# Exploring a nanobody against an ArsR-family regulator

The target is an ArsR-family transcriptional regulator from Desulfovibrionaceae.

Target sequence: MHLMEQLAERLKGLSDPTRLRLLALLDCGELCICDLMEALSLPQSKVSRHMSFLKKSGWVTSHRKGKWVYYTLADPDDQLQVAILTTLREYLPNLAVGAEDHERLKQYLKIKNADSCG

Starting nanobody, numbered sequentially along the chain: DVQLVESGGGLVQPGGSLRLSCAASGRTIRYLPMGWFRQAPGKEREFVVAINSGRRTEDAVSLEGRFTISRDNAKNTVYLQINSLRPEDTAVYYCASRGGFSLELVEFPQLYQYWGQGTLVTVSS

Predicted structure:
Amino acid sequence: MHLMEQLAERLKGLSDPTRLRLLALLDCGELCICDLMEALSLPQSKVSRHMSFLKKSGWVTSHRKGKWVYYTLADPDDQLQVAILTTLREYLPNLAVGAEDHERLKQYLKIKNADSCG
Amino acid sequence: DVQLVESGGGLVQPGGSLRLSCAASGRTIRYLPMGWFRQAPGKEREFVVAINSGRRTEDAVSLEGRFTISRDNAKNTVYLQINSLRPEDTAVYYCASRGGFSLELVEFPQLYQYWGQGTLVTVSS
Repeated sequence: MHLMEQLAERLKGLSDPTRLRLLALLDCGELCICDLMEALSLPQSKVSRHMSFLKKSGWVTSHRKGKWVYYTLADPDDQLQVAILTTLREYLPNLAVGAEDHERLKQYLKIKNADSCG
Repeated sequence: DVQLVESGGGLVQPGGSLRLSCAASGRTIRYLPMGWFRQAPGKEREFVVAINSGRRTEDAVSLEGRFTISRDNAKNTVYLQINSLRPEDTAVYYCASRGGFSLELVEFPQLYQYWGQGTLVTVSS
């Protein structure tokens, strides 16, 4: 059993500024790839790569809604994830770059069609 | 995974009060922000009030504090207390849940994953 290795792999999911920004956005709820691209001002390929890493690391899940894929934070029945996200929740809102990301997301949500992503 | 069922709607007179319930099943809502929205005939669905996983709430300023949300995690239920009812409060009221812990951007229905079927509140004129 490699529990220490599993913990290390999960924590690697968090060791990137872009992935921390993505988690802070998903703390606001369910978002699709286009929402994330607009909020971070990043191309789809870069967002998709980071989201794949977060999924593999156990921090986010996805589901299909019509023809679009949506992302959320993983379910909180993993005690490690609950503890870490609870701790980060106290810290992440104090980061100034997050305020800019949230403002871009807010403006995009005002103008996008309710049933589409992109 | 989460099923939400609203109840408690009905016909009320202006100035009255009403408490709506939102029973959740399939998963605990203990760690989920919850919100209430409403949709009047011919209008867009609008935000009413939200509560985080604790006791912090955010309400629509235009509703003048007449709407109060609370949660009972032991019953897996969220409530909406509506006071000083007015004819313009006539609408279908929806309970919704979303992931995360933040009360940022709670007014955007696109961010909510699970929705109830709604309960009708009619305020007579």

Every structure and binding verdict here comes from computation rather than experiment.

## S102D/L105F

Will S102D/L105F, in the binder's CDR3 loop, let it engage the target more strongly?

Prediction: No, far less strongly, so the starting design stays. Binder S102 hydrogen-bonds through its backbone to target D27, whereas aspartate makes no lasting contact, perhaps because the acids repel. Binder F105 touches more of the target than leucine does, but the extra packing does not rescue the pair.

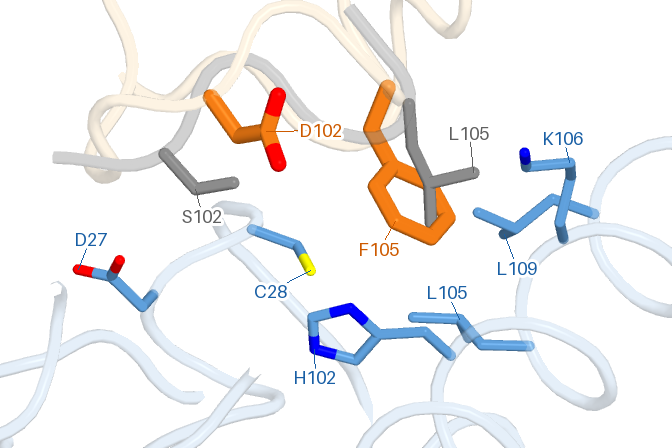
S102D/L105F near target D27, C28, H102 and L109, with old side chains gray, new ones orange and target residues blue. These views use one predicted model apiece and draw its polar contacts as dashes; only those that persist from model to model count as bonds in the text.

## R98E/S102N/E104Q/L105N

Up, down or flat: how does R98E/S102N/E104Q/L105N affect binding?

Prediction: Down, sharply. In the starting design, binder R98, S102 and L105 all rest against target C28, while binder E104 meets target H102. The mutant cannot be placed reliably, so its contacts are unknown. Losing leucine's hydrophobic surface is one possible cause among several.

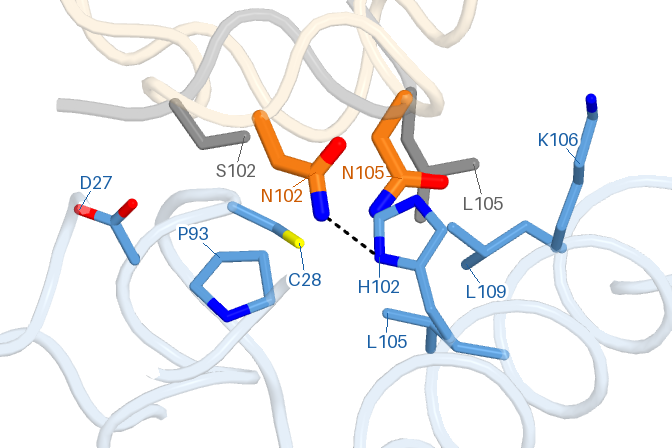
S102N and L105N with target D27, C28, L105 and K106.

## G99Q/E104N

Is G99Q/E104N, also in CDR3, a help, a hindrance or neither?

Prediction: A help, and both replacements carry forward. Binder G99 only grazes the target, while glutamine reaches target T72 and P76. Binder N104 keeps the contact with target H102 and sheds a negative charge. Either replacement could be responsible, and the gain comes although binder F101 and S102 lose their backbone pairing with target D27.

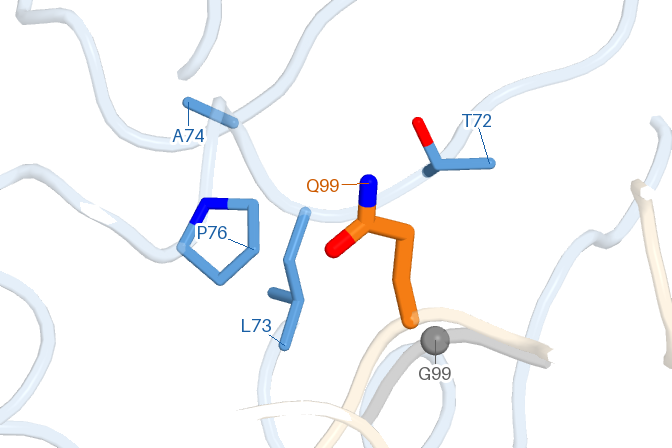
G99Q with target T72, L73, A74 and P76.

## F101A

F101A would impair recognition of the target: true or false?

Prediction: False; recognition stays steady, and F101 remains for now. The binder's ring lies against target V82, L85 and R89. Alanine keeps only R89 among these, but its backbone pairs with that of target D27. The ring seems dispensable, possibly because backbone bonding compensates.

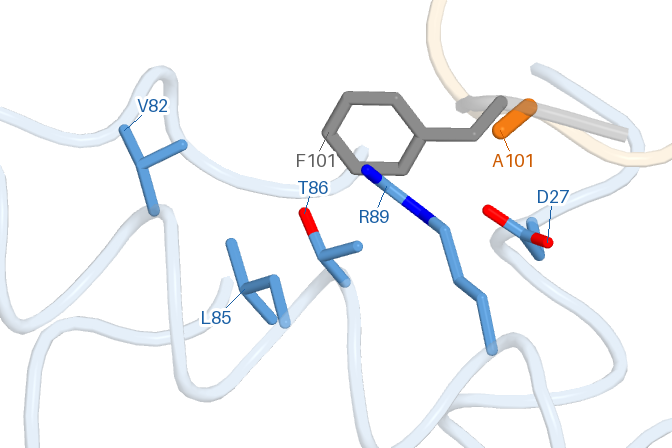
F101A with target D27, V82, L85 and R89.

## S102K

Suppose you are considering ordering S102K. Does it bind better or worse than the best design so far?

Prediction: Worse; binding drops. Here the binder's serine hydroxyl hydrogen-bonds to target D27. Lysine keeps a backbone bond to D27 but forms no salt bridge, lying instead against target R89. The lost hydroxyl and neighboring positive charges may both count against it.

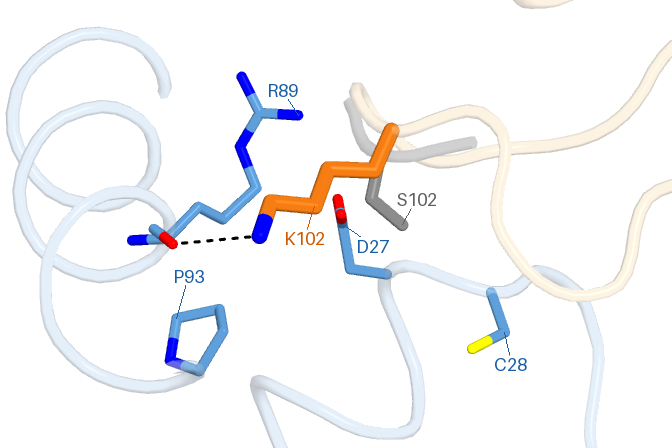
S102K with target D27, C28, R89 and P93.

## R98F

Will R98F give the binder a stronger hold on the target?

Prediction: Yes, a stronger one, and F98 is kept. Both binder side chains lie over target C28 and G29, although phenylalanine gives up arginine's hydrogen bond to the C28 backbone. A flat, uncharged ring may suit these small residues better. Binder F101 and S102 also regain backbone pairing with target D27.

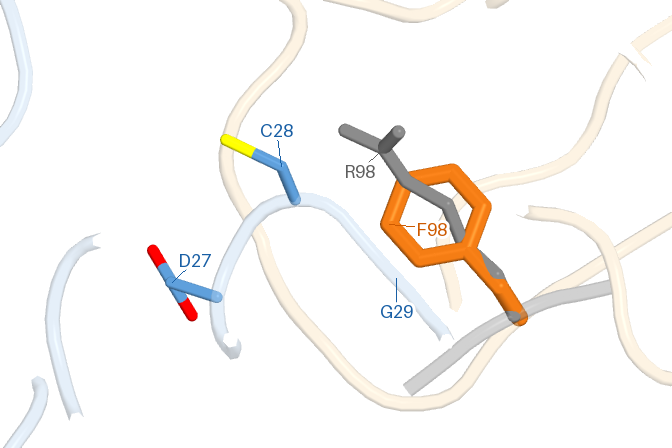
R98F with target D27, C28 and G29.

## R55G/F98N/N104E/L111I

Does binding go up, go down or stay flat with R55G/F98N/N104E/L111I?

Prediction: Down. In the binder's CDR2, R55G removes a salt bridge to target E90. In CDR3, F98N loses target C28, L111I trades target C28, L31 and L109 for G29, and N104E still meets target H102. With both charge pairing and packing lost, no single replacement can be blamed.

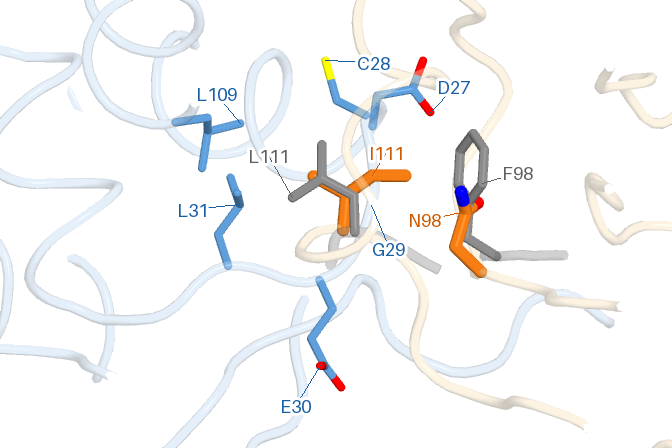
F98N and L111I with target C28, G29, L31 and L109.

## F98R/S102L

What is your verdict on F98R/S102L: help, hindrance or neither?

Prediction: A major hindrance. Binder R98 recovers its bond to the target C28 backbone, but arginine has already fared worse than phenylalanine here. Binder L102 touches target P93 and loses serine's backbone pairing with target D27, as does its neighbor F101. Leucine may be pulling this stretch out of alignment.

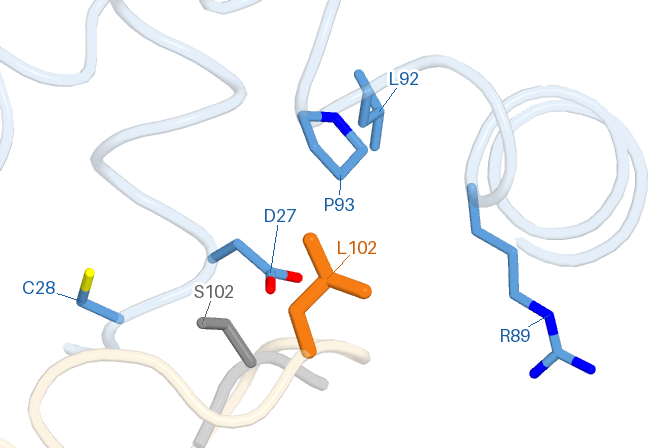
S102L with target D27, C28 and P93.

## L111I

L111I on its own would impair recognition. True?

Prediction: Not true; recognition holds level, and leucine stays for now. Binder L111 nestles against target C28, L31 and L109, while isoleucine, branching nearer the backbone, meets target G29. Both keep a backbone hydrogen bond with target E30, which may matter more than the exact packing.

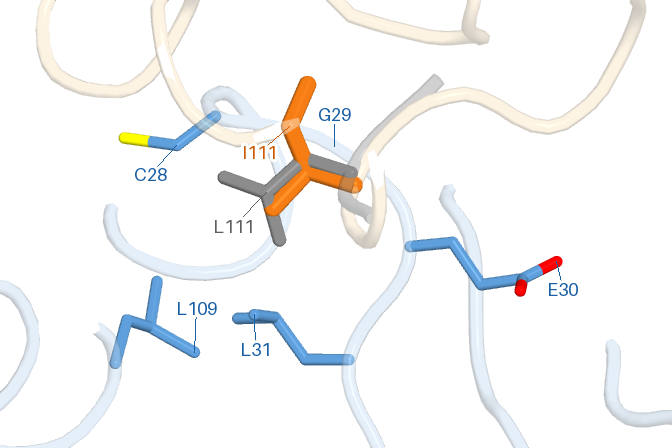
L111I with target C28, G29, E30, L31 and L109.

## F98L/L111H

If you order F98L/L111H, should you expect better or worse binding?

Prediction: Much worse. Binder F98 and L111 together cover target C28, G29, L31 and L109, and the mutant has no trustworthy bound arrangement to compare. Removing the ring while putting a polar histidine beside the target's leucines plausibly undermines this patch.

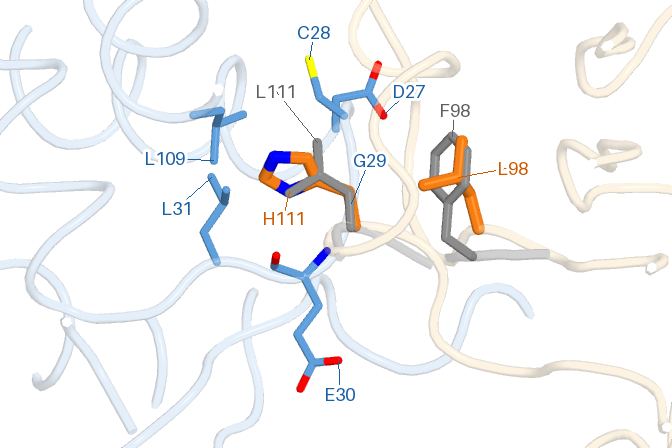
F98L/L111H laid onto the earlier design's pose, with target C28, G29, L31 and L109.

## G100N/F101Q

Will G100N/F101Q make the binder engage more strongly?

Prediction: No, far less strongly. Binder G100 skims target D27, L73 and R89, just before F101 bonds to D27. The mutant's placement is too uncertain to read contacts from. Since alanine is tolerated at binder position 101, suspicion falls on losing glycine's flexibility, though this pair cannot prove it.

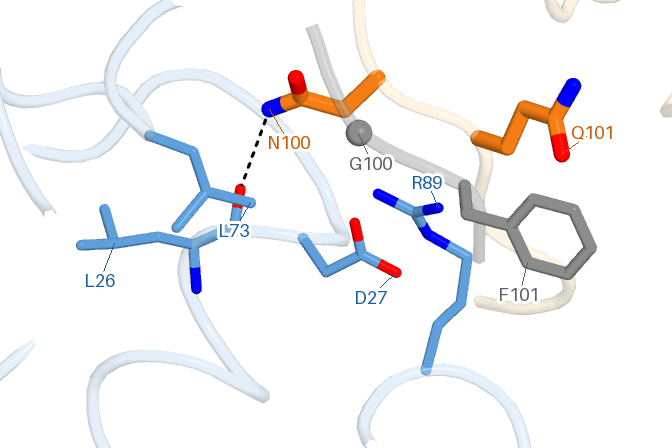
G100N/F101Q with target L26, D27, L73 and R89.

## P33T/F101A/L111I/Y112W

Up, down or flat: where does P33T/F101A/L111I/Y112W take binding?

Prediction: Up, and all four replacements carry forward. Binder A101 and I111 preserve the backbone bonds to target D27 and E30. Binder positions 33, in CDR1, and 112, in CDR3, make no persistent contact before or after. Elsewhere, binder Y31 gains target P76 and V82, and binder Q99 gains target A74.

F101A and L111I are each neutral in earlier designs, so P33T or Y112W may reshape the loops indirectly, but neither is tested alone.

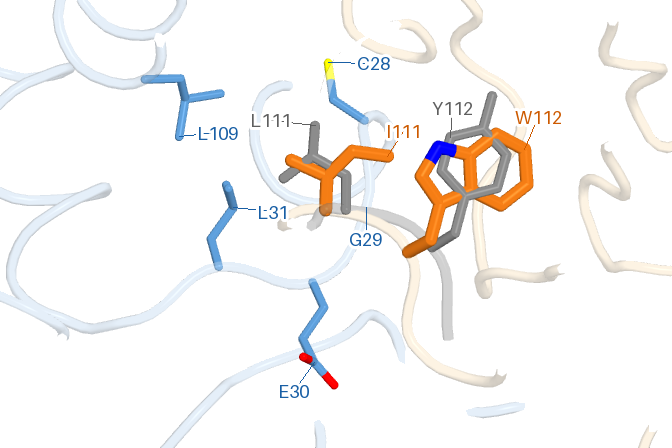
L111I and Y112W with target G29, E30, L31 and L109.

## S102H

Would you call S102H a help, a hindrance or neither?

Prediction: Neither, really, so serine stays. The binder's histidine retains serine's backbone bonds to target D27 and its packing against target D27 and C28, and also reaches target P93. A larger residue apparently fits here when the backbone keeps its place.

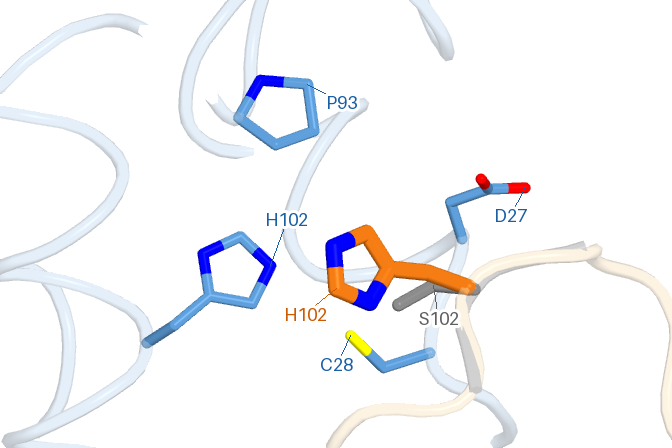
S102H with target D27, C28, P93 and H102.

## F98R/Q99G/A101P/I111L

Is it true that F98R/Q99G/A101P/I111L would impair recognition?

Prediction: True, and severely. Proline has no backbone NH to donate, and binder position 101 loses its hydrogen bonds to target D27. Q99G gives up target L73 and A74, F98R undoes an earlier gain, and I111L returns to target L31 and L109. Proline is a likely contributor, though its share is not isolated.

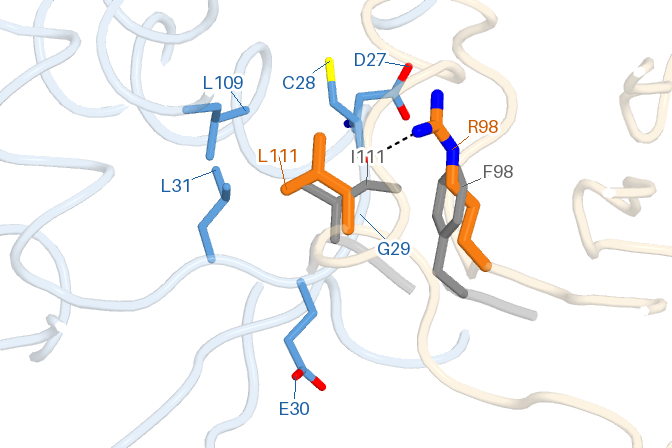
F98R and I111L with target C28, G29, L31 and L109.

## G100E

Before ordering G100E, would you bet on better or worse binding?

Prediction: Worse; binding drops steeply. Where the binder's glycine makes only glancing contact, glutamate forms a salt bridge with target R89. However, binder A101 loses its backbone bonds to target D27, and binder Q99 loses target A74. Glycine probably permits a loop shape worth more than the new charge pair.

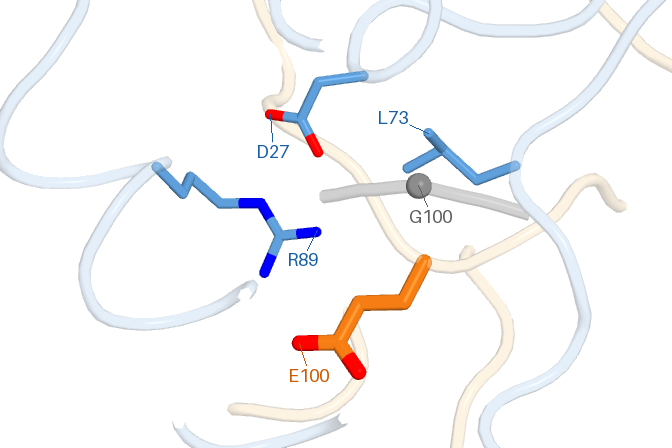
G100E with target D27, L73 and R89.

## S102G/Q113E

Will S102G/Q113E strengthen the binder's grip?

Prediction: No, it is about as strong, and neither replacement is kept. Binder G102 loses serine's packing but maintains the backbone bonds to target D27. Q113E, late in CDR3, loses target H63 and puts a negative charge near target E30. Any repulsion seems small or offset.

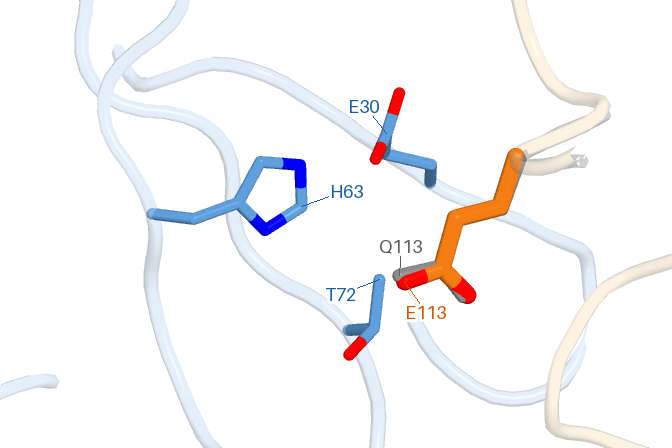
Q113E with target E30, H63 and T72.

## R27P

Is binding up, down or flat after R27P in CDR1?

Prediction: Flat, so arginine stays. In the best design so far, binder R27 leans against target D75, while proline makes no stable contact. This interaction appears to contribute little.

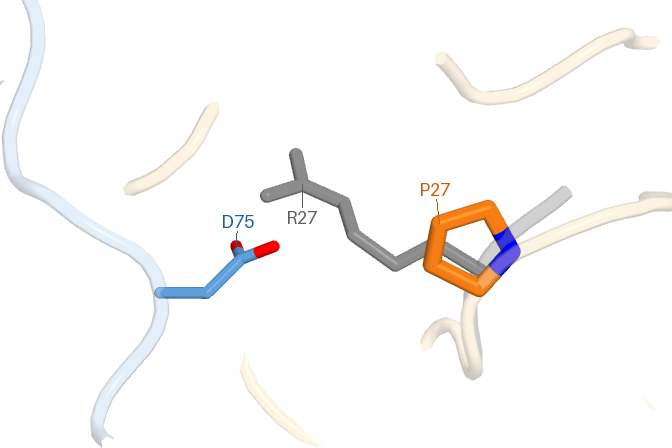
R27P with target D75.

## A101K/Q110M

How do you judge A101K/Q110M: help, hindrance or neither?

Prediction: Neither, and the pair is not adopted. Like alanine, binder K101 bonds through its backbone to target D27 and touches target R89, despite their like charges. Q110M exchanges a hydrogen bond to the target L109 backbone for packing against target L109 and A114, possibly an even trade.

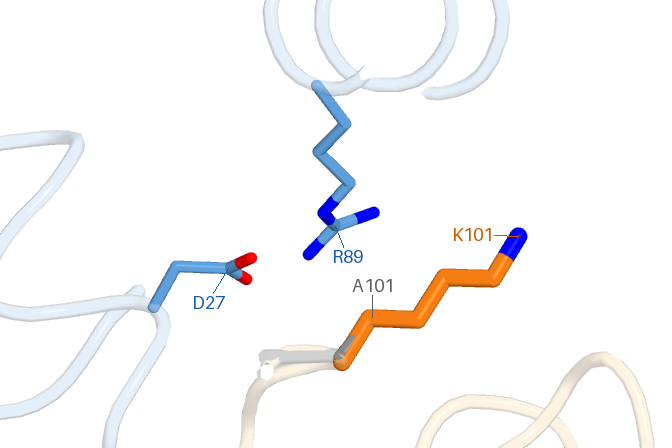
A101K with target D27 and R89.

## What this target wants from a binder

The best design overall carries P33T/R98F/G99Q/F101A/E104N/L111I/Y112W. Its interface is modelled with confidence, and it is predicted to bind far better than the starting nanobody.

Final sequence: DVQLVESGGGLVQPGGSLRLSCAASGRTIRYLTMGWFRQAPGKEREFVVAINSGRRTEDAVSLEGRFTISRDNAKNTVYLQINSLRPEDTAVYYCASFQGASLNLVEFPQIWQYWGQGTLVTVSS

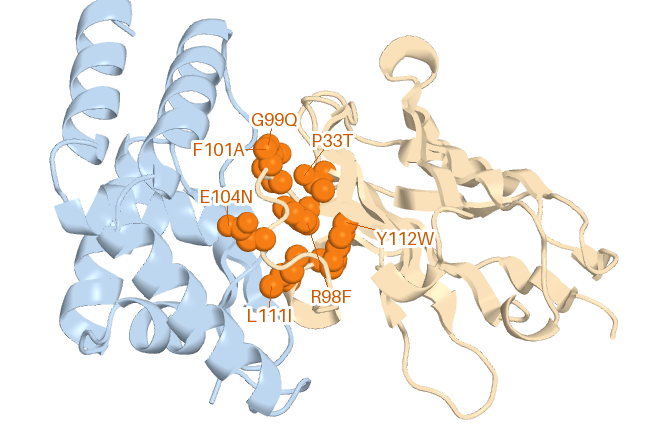
The whole final complex, with the target pale blue, the binder pale orange and side chains that differ from the start as orange spheres.

The predictions favor a CDR3 that follows target D27 through E30, with backbone hydrogen bonds from binder positions 101 and 102 to D27 and from 111 to E30. Around these, they favor phenylalanine at binder position 98 over target C28 and G29, and glycine at 100. Glutamine at 99 and asparagine at 104 are supported as a pair, and T33 and W112 only within their group.

Binder position 101 accepts alanine, phenylalanine or lysine, 102 accepts serine, histidine or glycine, and 111 accepts leucine or isoleucine. Binder L105 and F108 supply hydrophobic packing along the target helix around K106 and L109, although neither is tested alone.

The predictions disfavor glutamate at binder position 100 and lysine at 102. With less certainty, since other replacements accompany them, they also argue against proline at 101, aspartate or leucine at 102, and polar residues at 105 or 111. Above all, they favor preserving the loop's fit around target D27 and C28 over adding a contact that disturbs it.